# A nanobody against a bacterial DUF6504 domain-containing protein

Target, a bacterial DUF6504 domain-containing protein: MKRYPLLQVECGPGQEPVQIRFRGQALQVLELLECWQDTGCWWAGESEKTFYRLVFEDQSVREIFYDRKENSWYLYKTYD

Starting nanobody, numbered sequentially like the target: EVQLVESGGGLVQAGGSLRLSCVASGITLSRNLNAWYRQPPGNERDWVATIMGNYPWYADSVKGRFTVSRDNAKNTLYLQMNSLEPEDTATYYCWDNRYRIWGQGTLVTVSS

The predicted pose of the binder on its target:
Amino acid sequence: MKRYPLLQVECGPGQEPVQIRFRGQALQVLELLECWQDTGCWWAGESEKTFYRLVFEDQSVREIFYDRKENSWYLYKTYD
Amino acid sequence: EVQLVESGGGLVQAGGSLRLSCVASGITLSRNLNAWYRQPPGNERDWVATIMGNYPWYADSVKGRFTVSRDNAKNTLYLQMNSLEPEDTATYYCWDNRYRIWGQGTLVTVSS
Repeated sequence: MKRYPLLQVECGPGQEPVQIRFRGQALQVLELLECWQDTGCWWAGESEKTFYRLVFEDQSVREIFYDRKENSWYLYKTYD
Repeated sequence: EVQLVESGGGLVQAGGSLRLSCVASGITLSRNLNAWYRQPPGNERDWVATIMGNYPWYADSVKGRFTVSRDNAKNTLYLQMNSLEPEDTATYYCWDNRYRIWGQGTLVTVSS
């Protein structure tokens, strides 16, 4: 089972991600490039996850996800 | 000069519709996080809707009745308000998160 780093994510009122804390630095979200959900095999107990591909104020592109079962945010991918 | 200017507010009967516009100048909205807020008379500013990229979010009180959209060619954010109720009476403000600016507001009054 692949484990992803836990993130602290600040959300707006709609639960949209607006800021992350990464390596002790807060990074503001500038743009949302794509958002998708992966419910997997819900009948087998897999958690619904919502993924966000975001542009941050340092111009980095990263994917993060919210896991509904764990009520937690994770870093999924960082683009070079 | 950098500003957001709302328009399209006015007096409307309950059950009616309005479309609010928020025109940006001096900045480009593009795919920014933009939002609509409203301040009912004598109350605090409440969140209404957010759009980031092409993805919208809505407050429960407006879900199914309001639609947020953006026309990048016109550098304009919109709020389509349908099935208006007296409780929707408020000054409506647009917000851009990238540049952290508010518009000046447009008043919507919904009569019964």

All structures and changes in binding described here were computed, and none was measured.

## The CDR loops at target Glu16, Val18 and Leu30

The first design put alanine in place of the binder's Leu33 (CDR1) and lysine in place of Arg98 (CDR3). Leu33 had grazed target Glu16, Val18 and Leu30, while Arg98 had rested on Leu30. The pair came out far behind the starting reference in the prediction. No reliable pose emerged, perhaps because both substitutions took bulk away near target Leu30.

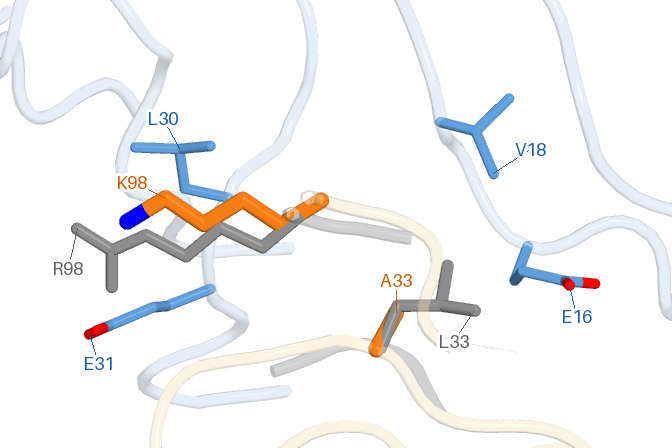
Ala33 and Lys98, laid onto the earlier pose near target Glu16, Val18, Leu30 and Glu31, with old side chains gray, new ones orange and target residues blue. Each close-up shows one of several predicted models, with close polar atoms joined by dashes; some don't hold up in repeat predictions, and the text doesn't count them.

Next came tyrosine in place of that same Leu33, and serine in place of Trp57 (CDR2), which had covered target Gly14 and Glu16. This was expected to hurt binding. The complex was too uncertain to distinguish crowding by tyrosine from loss of the tryptophan's broad face.

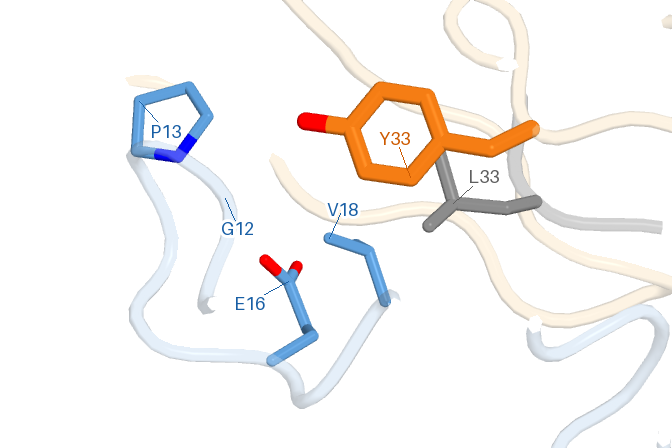
Tyrosine in place of Leu33, near target Pro13, Glu16 and Val18.

Threonine in place of Gly53 (CDR2) was paired with tyrosine in place of Asn97 (CDR3). The glycine had only brushed target Leu32, and the asparagine Gln28 and Val29. The design came out ahead in the prediction and became the reference. Thr53 hydrogen-bonded to the backbone of target Leu32, Tyr97 bonded to Glu16 and lay against Val18, and the binder's Leu33 gained contact with Val29. Both substitutions plausibly turned glancing contacts into specific ones.

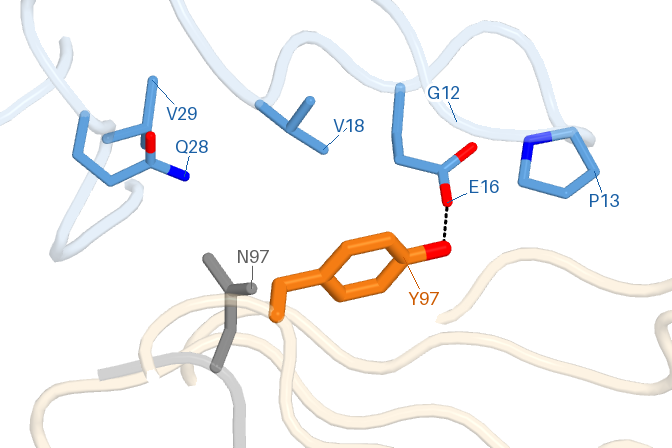
Tyrosine in place of Asn97, among target Glu16, Val18, Gln28 and Val29.

The following design had arginine in place of Ser30 (CDR1), which had skimmed target Glu31, and asparagine in place of Tyr97, the new partner of Glu16 and Val18. It fell behind in the prediction. Arg30 found no lasting partner and Asn97 merely grazed target Val29. The binder's Leu33 also lost Val18 and Val29, and Thr50 its bond to Glu16, suggesting that the tyrosine had steadied its neighbors.

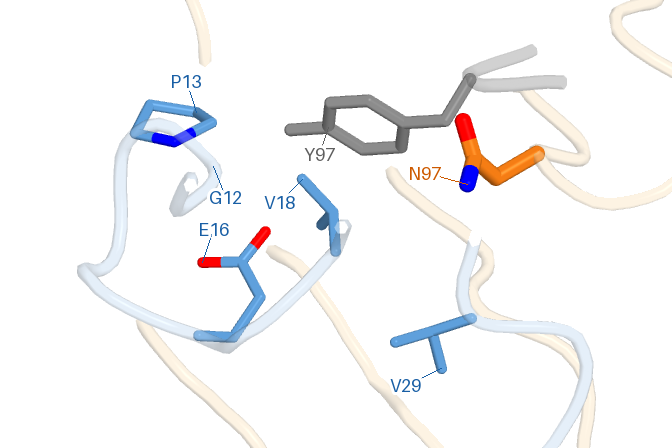
Asparagine in place of Tyr97, near target Glu16, Val18 and Val29.

## Along the target from Gln28 to Cys35

Methionine in place of Arg31 (CDR1) came with serine in place of Tyr55 (CDR2). Arg31 had formed a salt bridge with target Glu31, and Tyr55 had lain across Leu32, Glu34 and Cys35. Predicted binding suffered badly, and the binder could not be placed with confidence. Losing either the charge pair or the hydrophobic cover could have been responsible.

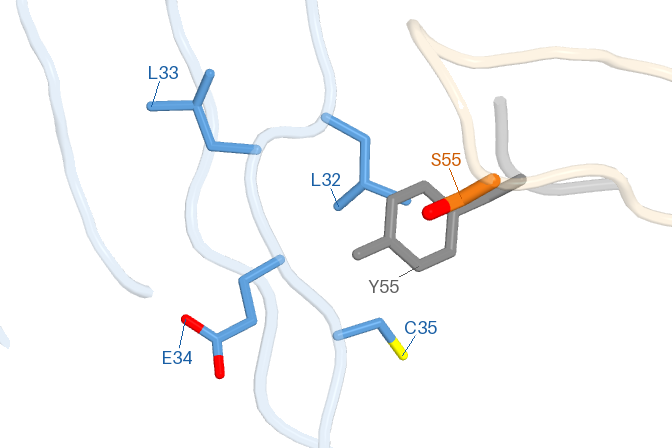
Serine in place of Tyr55, beside target Leu32, Glu34 and Cys35.

Another design tried tyrosine in place of Thr53, which had bonded to the backbone of target Leu32, and lysine in place of Arg100 (CDR3), lightly in touch with Gln19 and Gln28. It finished far behind in the prediction, without a dependable pose. Tyrosine's hydroxyl probably reached too far to bond as threonine's had.

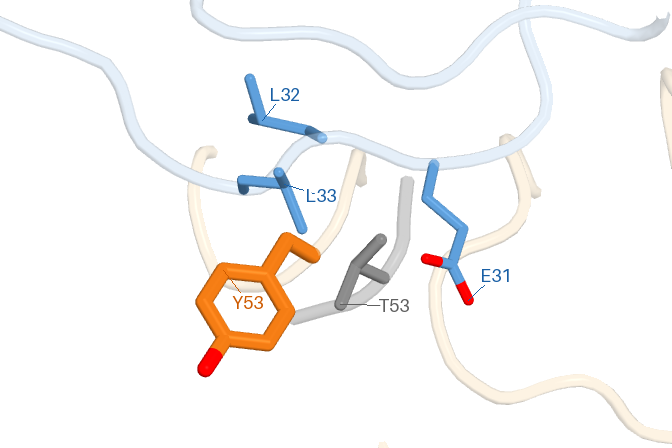
Tyrosine in place of Thr53, beside target Glu31, Leu32 and Leu33.

In CDR1, tyrosines went in place of both Asn32, which had brushed target Leu30, and Leu33, by now seated against Val18, Val29 and Leu30. The prediction put this design behind. Tyr32 bonded to target Gln28 and met Val29 and Leu30, while Tyr33 lay along Glu16, Pro17 and Val18, bonding to the Pro17 backbone. However, the binder's Arg31 lost its salt bridge and Arg98 left Leu30, so the rings seemed to win contacts at the expense of existing ones.

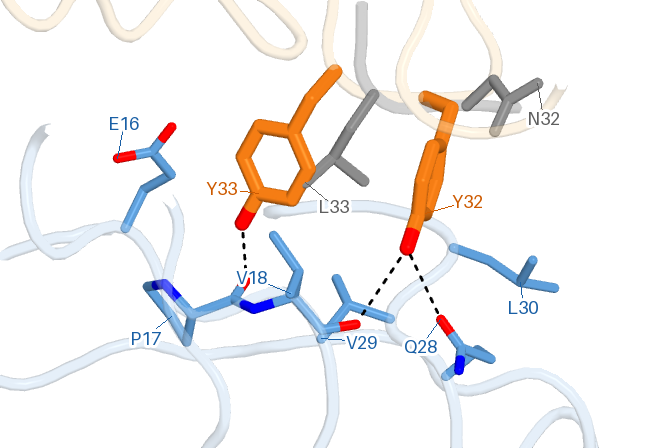
Tyrosines in place of Asn32 and Leu33, near target Glu16 to Val18 and Gln28 to Leu30.

Leucine in place of Met52 (CDR2) was combined with glycine in place of Tyr97. Met52 had spanned target Val29, Glu31 and Leu32, and Tyr97 had held Glu16 and Val18. These substitutions were expected to hurt. Leu52 kept Val29 and Leu32 but missed Glu31, and Gly97 held nothing steadily. The binder's Leu33, Thr50 and Arg98 lost contacts too, again suggesting a supporting role for the tyrosine.

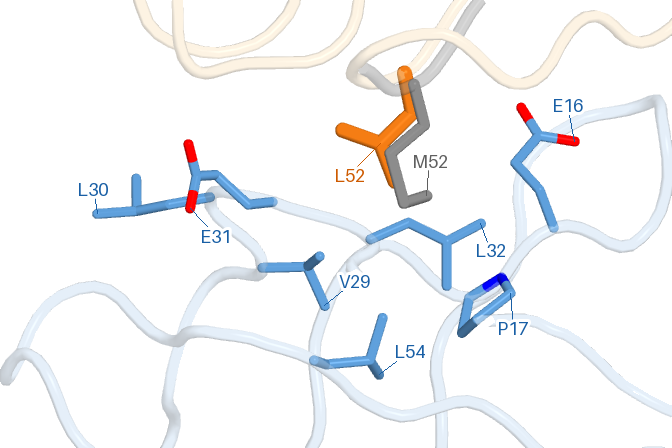
Leucine in place of Met52, near target Val29, Glu31 and Leu32.

Then came aspartate in place of Thr53 and lysine in place of Tyr97, which had bonded to the target's Leu32 backbone and Glu16, respectively. The design came out far behind in the prediction. Lys97 kept target Val18 and bonded to Gln28, but Asp53 only skimmed target Leu32 and Leu33, and the binder's Thr50 again lost its bond to Glu16. A carboxylate, normally unable to donate a hydrogen bond, may have been a poor stand-in for a hydroxyl, especially near target Glu31.

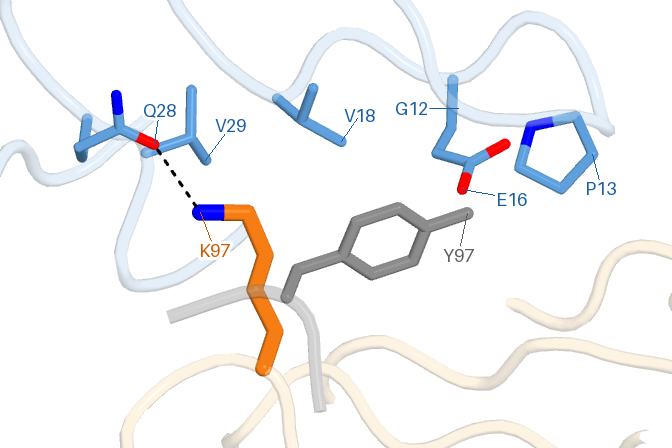
Lysine in place of Tyr97, among target Glu16, Val18 and Gln28.

## CDR2 and the target loop around Glu16

The next design carried methionine in place of Asn34 (CDR1), which had no stable target contact, and asparagine in place of Trp57, then resting on target Glu16 and Leu32. It was expected to help, and both substitutions entered the reference. Asn57 hydrogen-bonded to Glu16, while Met34 stayed off the target. The binder's Asn32 gained contact and a backbone bond with Val29, and Leu33 traded Val29 for Glu16. An amide may have suited the carboxylate better than a large ring, though Met34 could have acted indirectly.

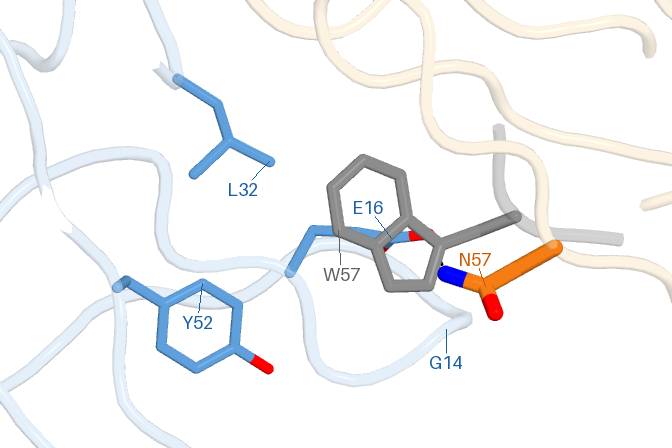
Asparagine in place of Trp57, near target Gly14, Glu16 and Leu32.

Isoleucine in place of Thr50 (CDR2) accompanied leucine in place of Thr53. Thr50 had touched target Pro13 and bonded to Glu16, and Thr53 had bonded to the Leu32 backbone. The predicted loss was large. No trustworthy pose remained, plausibly because neither hydrocarbon side chain could supply those bonds.

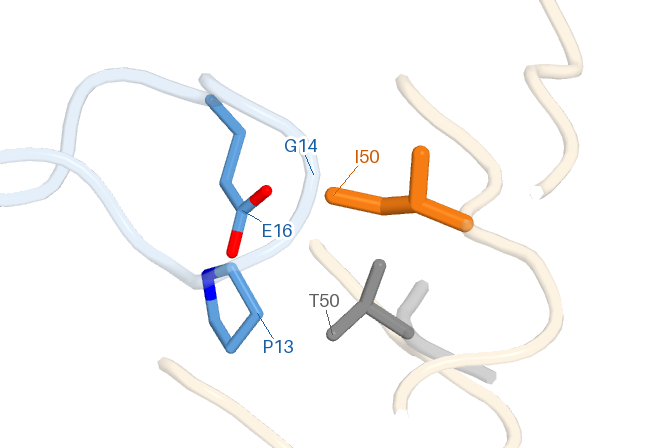
Isoleucine in place of Thr50, beside target Pro13, Gly14 and Glu16.

Tyrosine in place of Thr50, the partner of target Pro13 and Glu16, was then tried with threonine in place of Tyr97, which now leaned on Pro13. This pair landed far behind in the prediction. The pose was unresolved, so crowding at position 50 and lost surface at 97 were both possible explanations.

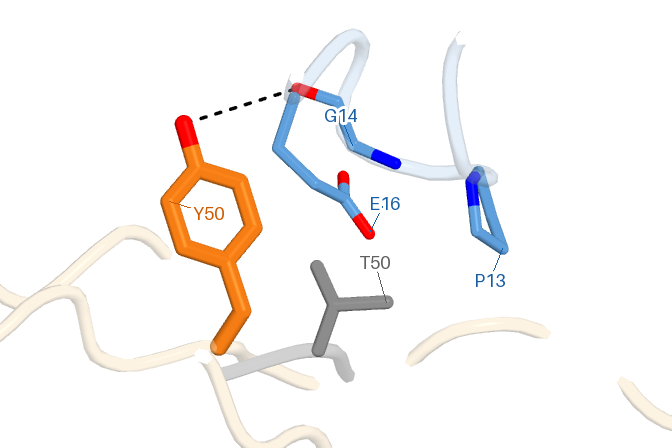
Tyrosine in place of Thr50, beside target Pro13, Gly14 and Glu16.

Phenylalanine went in place of Asn57, bonded to target Glu16, and leucine in place of Arg98, which lay on Leu30. The design came out behind in the prediction. Phe57 touched Glu16 without bonding, and Leu98 had no steady partner. The binder's Leu33 gained Val29 and Leu30, but Asn32 lost its bonds to their backbone. Added hydrophobic contact apparently did not repay the missing hydrogen bonds.

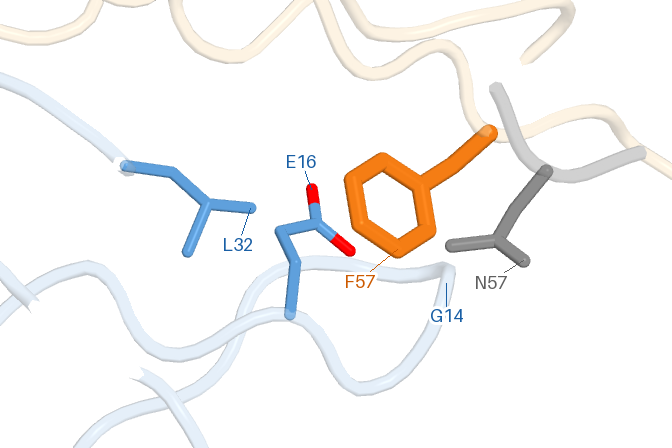
Phenylalanine in place of Asn57, near target Gly14, Glu16 and Leu32.

## Between target Pro13 and Leu32

Glycine in place of Ser30, which had no lasting target contact, was joined by isoleucine in place of Tyr55, which had covered target Leu32 and Cys35. The design moved ahead in the prediction and became the reference. Gly30 remained off the target and Ile55 kept only Leu32, while the binder's Asn32 lost Val29 and Met52 lost Glu16. The contacts did not explain the gain.

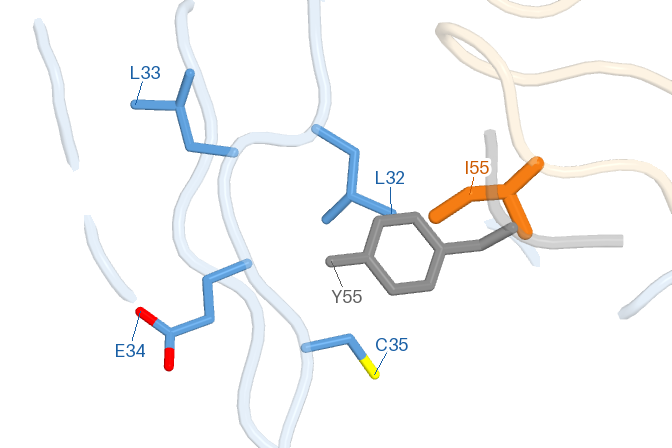
Isoleucine in place of Tyr55, beside target Leu32, Glu34 and Cys35.

Two starting residues returned with glycine in place of Thr53 and tryptophan in place of Asn57, which had bonded to the target's Leu32 backbone and Glu16, respectively. This was expected to hurt considerably. Gly53 just grazed target Glu31, and Trp57 lay on Glu16 and Tyr52 without bonding. The binder's Asn32 also lost its backbone pairing with Leu30. New contacts from Met52 and Arg100 apparently could not offset the lost bonds.

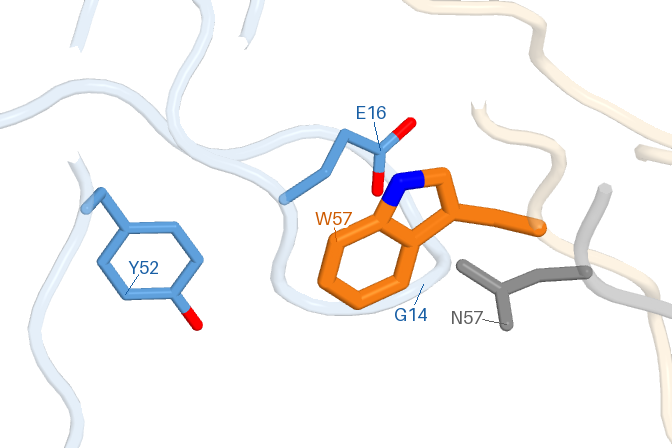
Tryptophan in place of Asn57, near target Gly14, Glu16 and Tyr52.

Tyrosine in place of Thr50 was next paired with isoleucine in place of Thr53, the threonines that had bonded to target Glu16 and the Leu32 backbone. The prediction left this design far behind, with no credible pose. Isoleucine is branched like threonine but larger and lacks a hydroxyl, so branching alone was probably insufficient, although Tyr50 clouded the comparison.

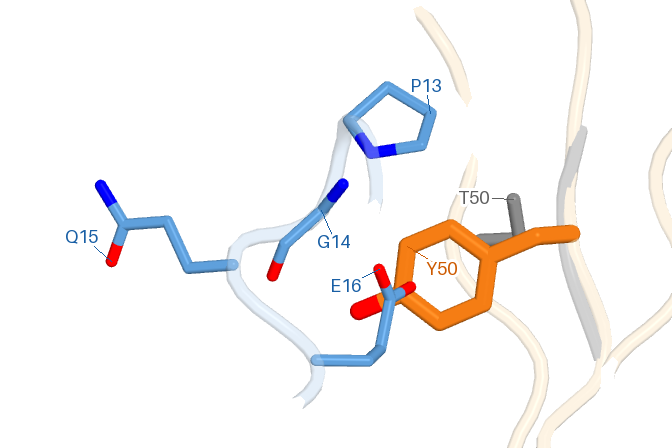
Tyrosine in place of Thr50, laid onto the earlier pose near target Pro13 to Glu16.

Another design had tyrosine in place of Leu33, which had sat on target Glu16 and Val18, and arginine in place of Asn57, bonded to Glu16. It trailed by a wide margin in the prediction. Tyr33 moved over to target Val29, Glu31 and Leu32, and the binder's Asn32 lost its hold on Leu30. Arg57 only brushed Gly14, perhaps too long to pair with Glu16 despite its favorable charge.

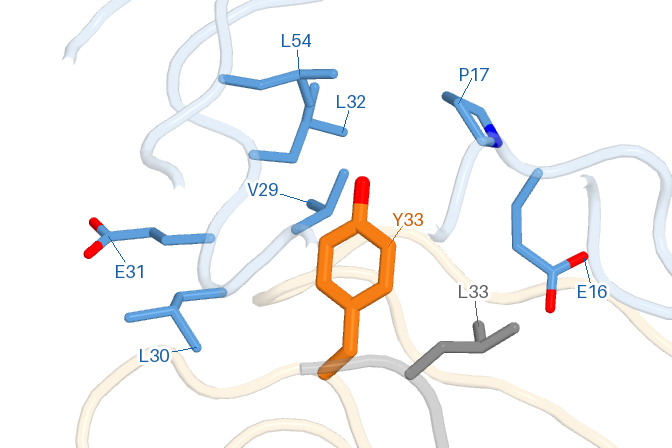
Tyrosine in place of Leu33, near target Glu16, Val29, Glu31 and Leu32.

Serine in place of Thr50 came with isoleucine in place of Asn57. Both old residues had bonded to target Glu16, and Thr50 had also touched Pro13. The substitutions were expected to hurt. Ser50 kept its bond but lost Pro13, Ile57 met Gly14 and Glu16 without bonding, and the binder's framework Trp47 left Gly14. Threonine's methyl and asparagine's amide may both have mattered.

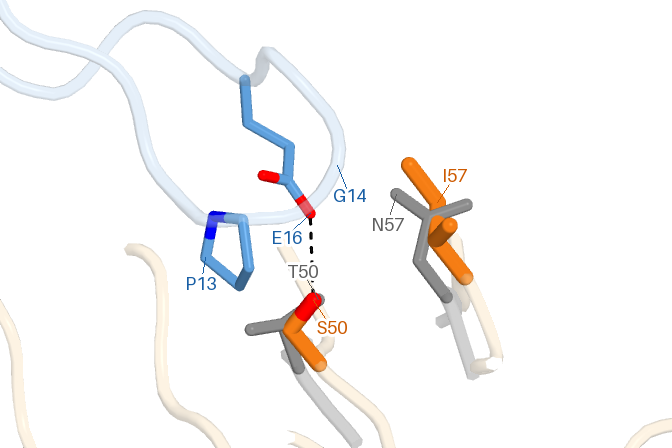
Serine in place of Thr50 and isoleucine in place of Asn57, beside target Pro13, Gly14 and Glu16.

## The whole interface

The best design carried Gly30, Met34, Thr53, Ile55, Asn57 and Tyr97. It came out far ahead of the start in the prediction, with a confidently modelled interface.

Its sequence: EVQLVESGGGLVQAGGSLRLSCVASGITLGRNLMAWYRQPPGNERDWVATIMTNIPNYADSVKGRFTVSRDNAKNTLYLQMNSLEPEDTATYYCWDYRYRIWGQGTLVTVSS

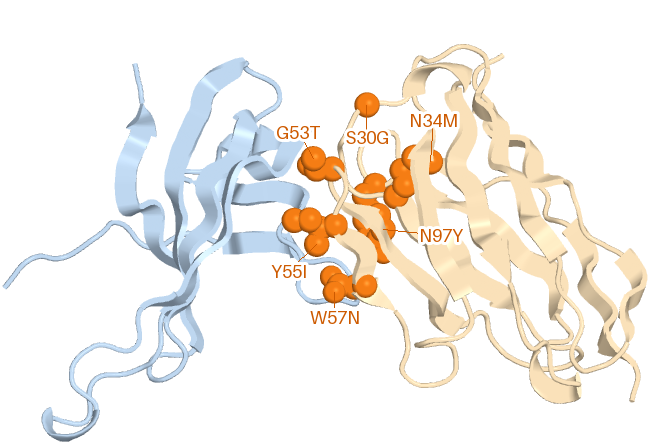
The final complex, with the target pale blue, the binder pale orange and side chains that differ from the start as orange spheres.

Because substitutions came in pairs, each residue's share remained an inference. At the target's Pro13 to Glu16 loop, the predictions favored compact hydrogen-bond donors, with the binder's Thr50 and Asn57 both engaging Glu16 and Trp47 covering Pro13 and Gly14. Beside target Val18, they favored leucine at binder position 33 and tyrosine at 97.

From target Val29 to Leu32, they favored backbone hydrogen bonds from the binder's Asn32 and Thr53, flanked by hydrophobic Met52 and Ile55. Binder arginines completed the site, with Arg31 pairing with target Glu31, Arg100 with Glu10, and Arg98 resting on Leu30.

The predictions disfavored designs with tyrosine or alanine at binder position 33, bulky residues at 50, large or hydrophobic ones at 57, or any replacement tried for Thr53 or Tyr97. Overall, they favored well-placed hydrogen bonds with modest hydrophobic cover over simply adding bulk.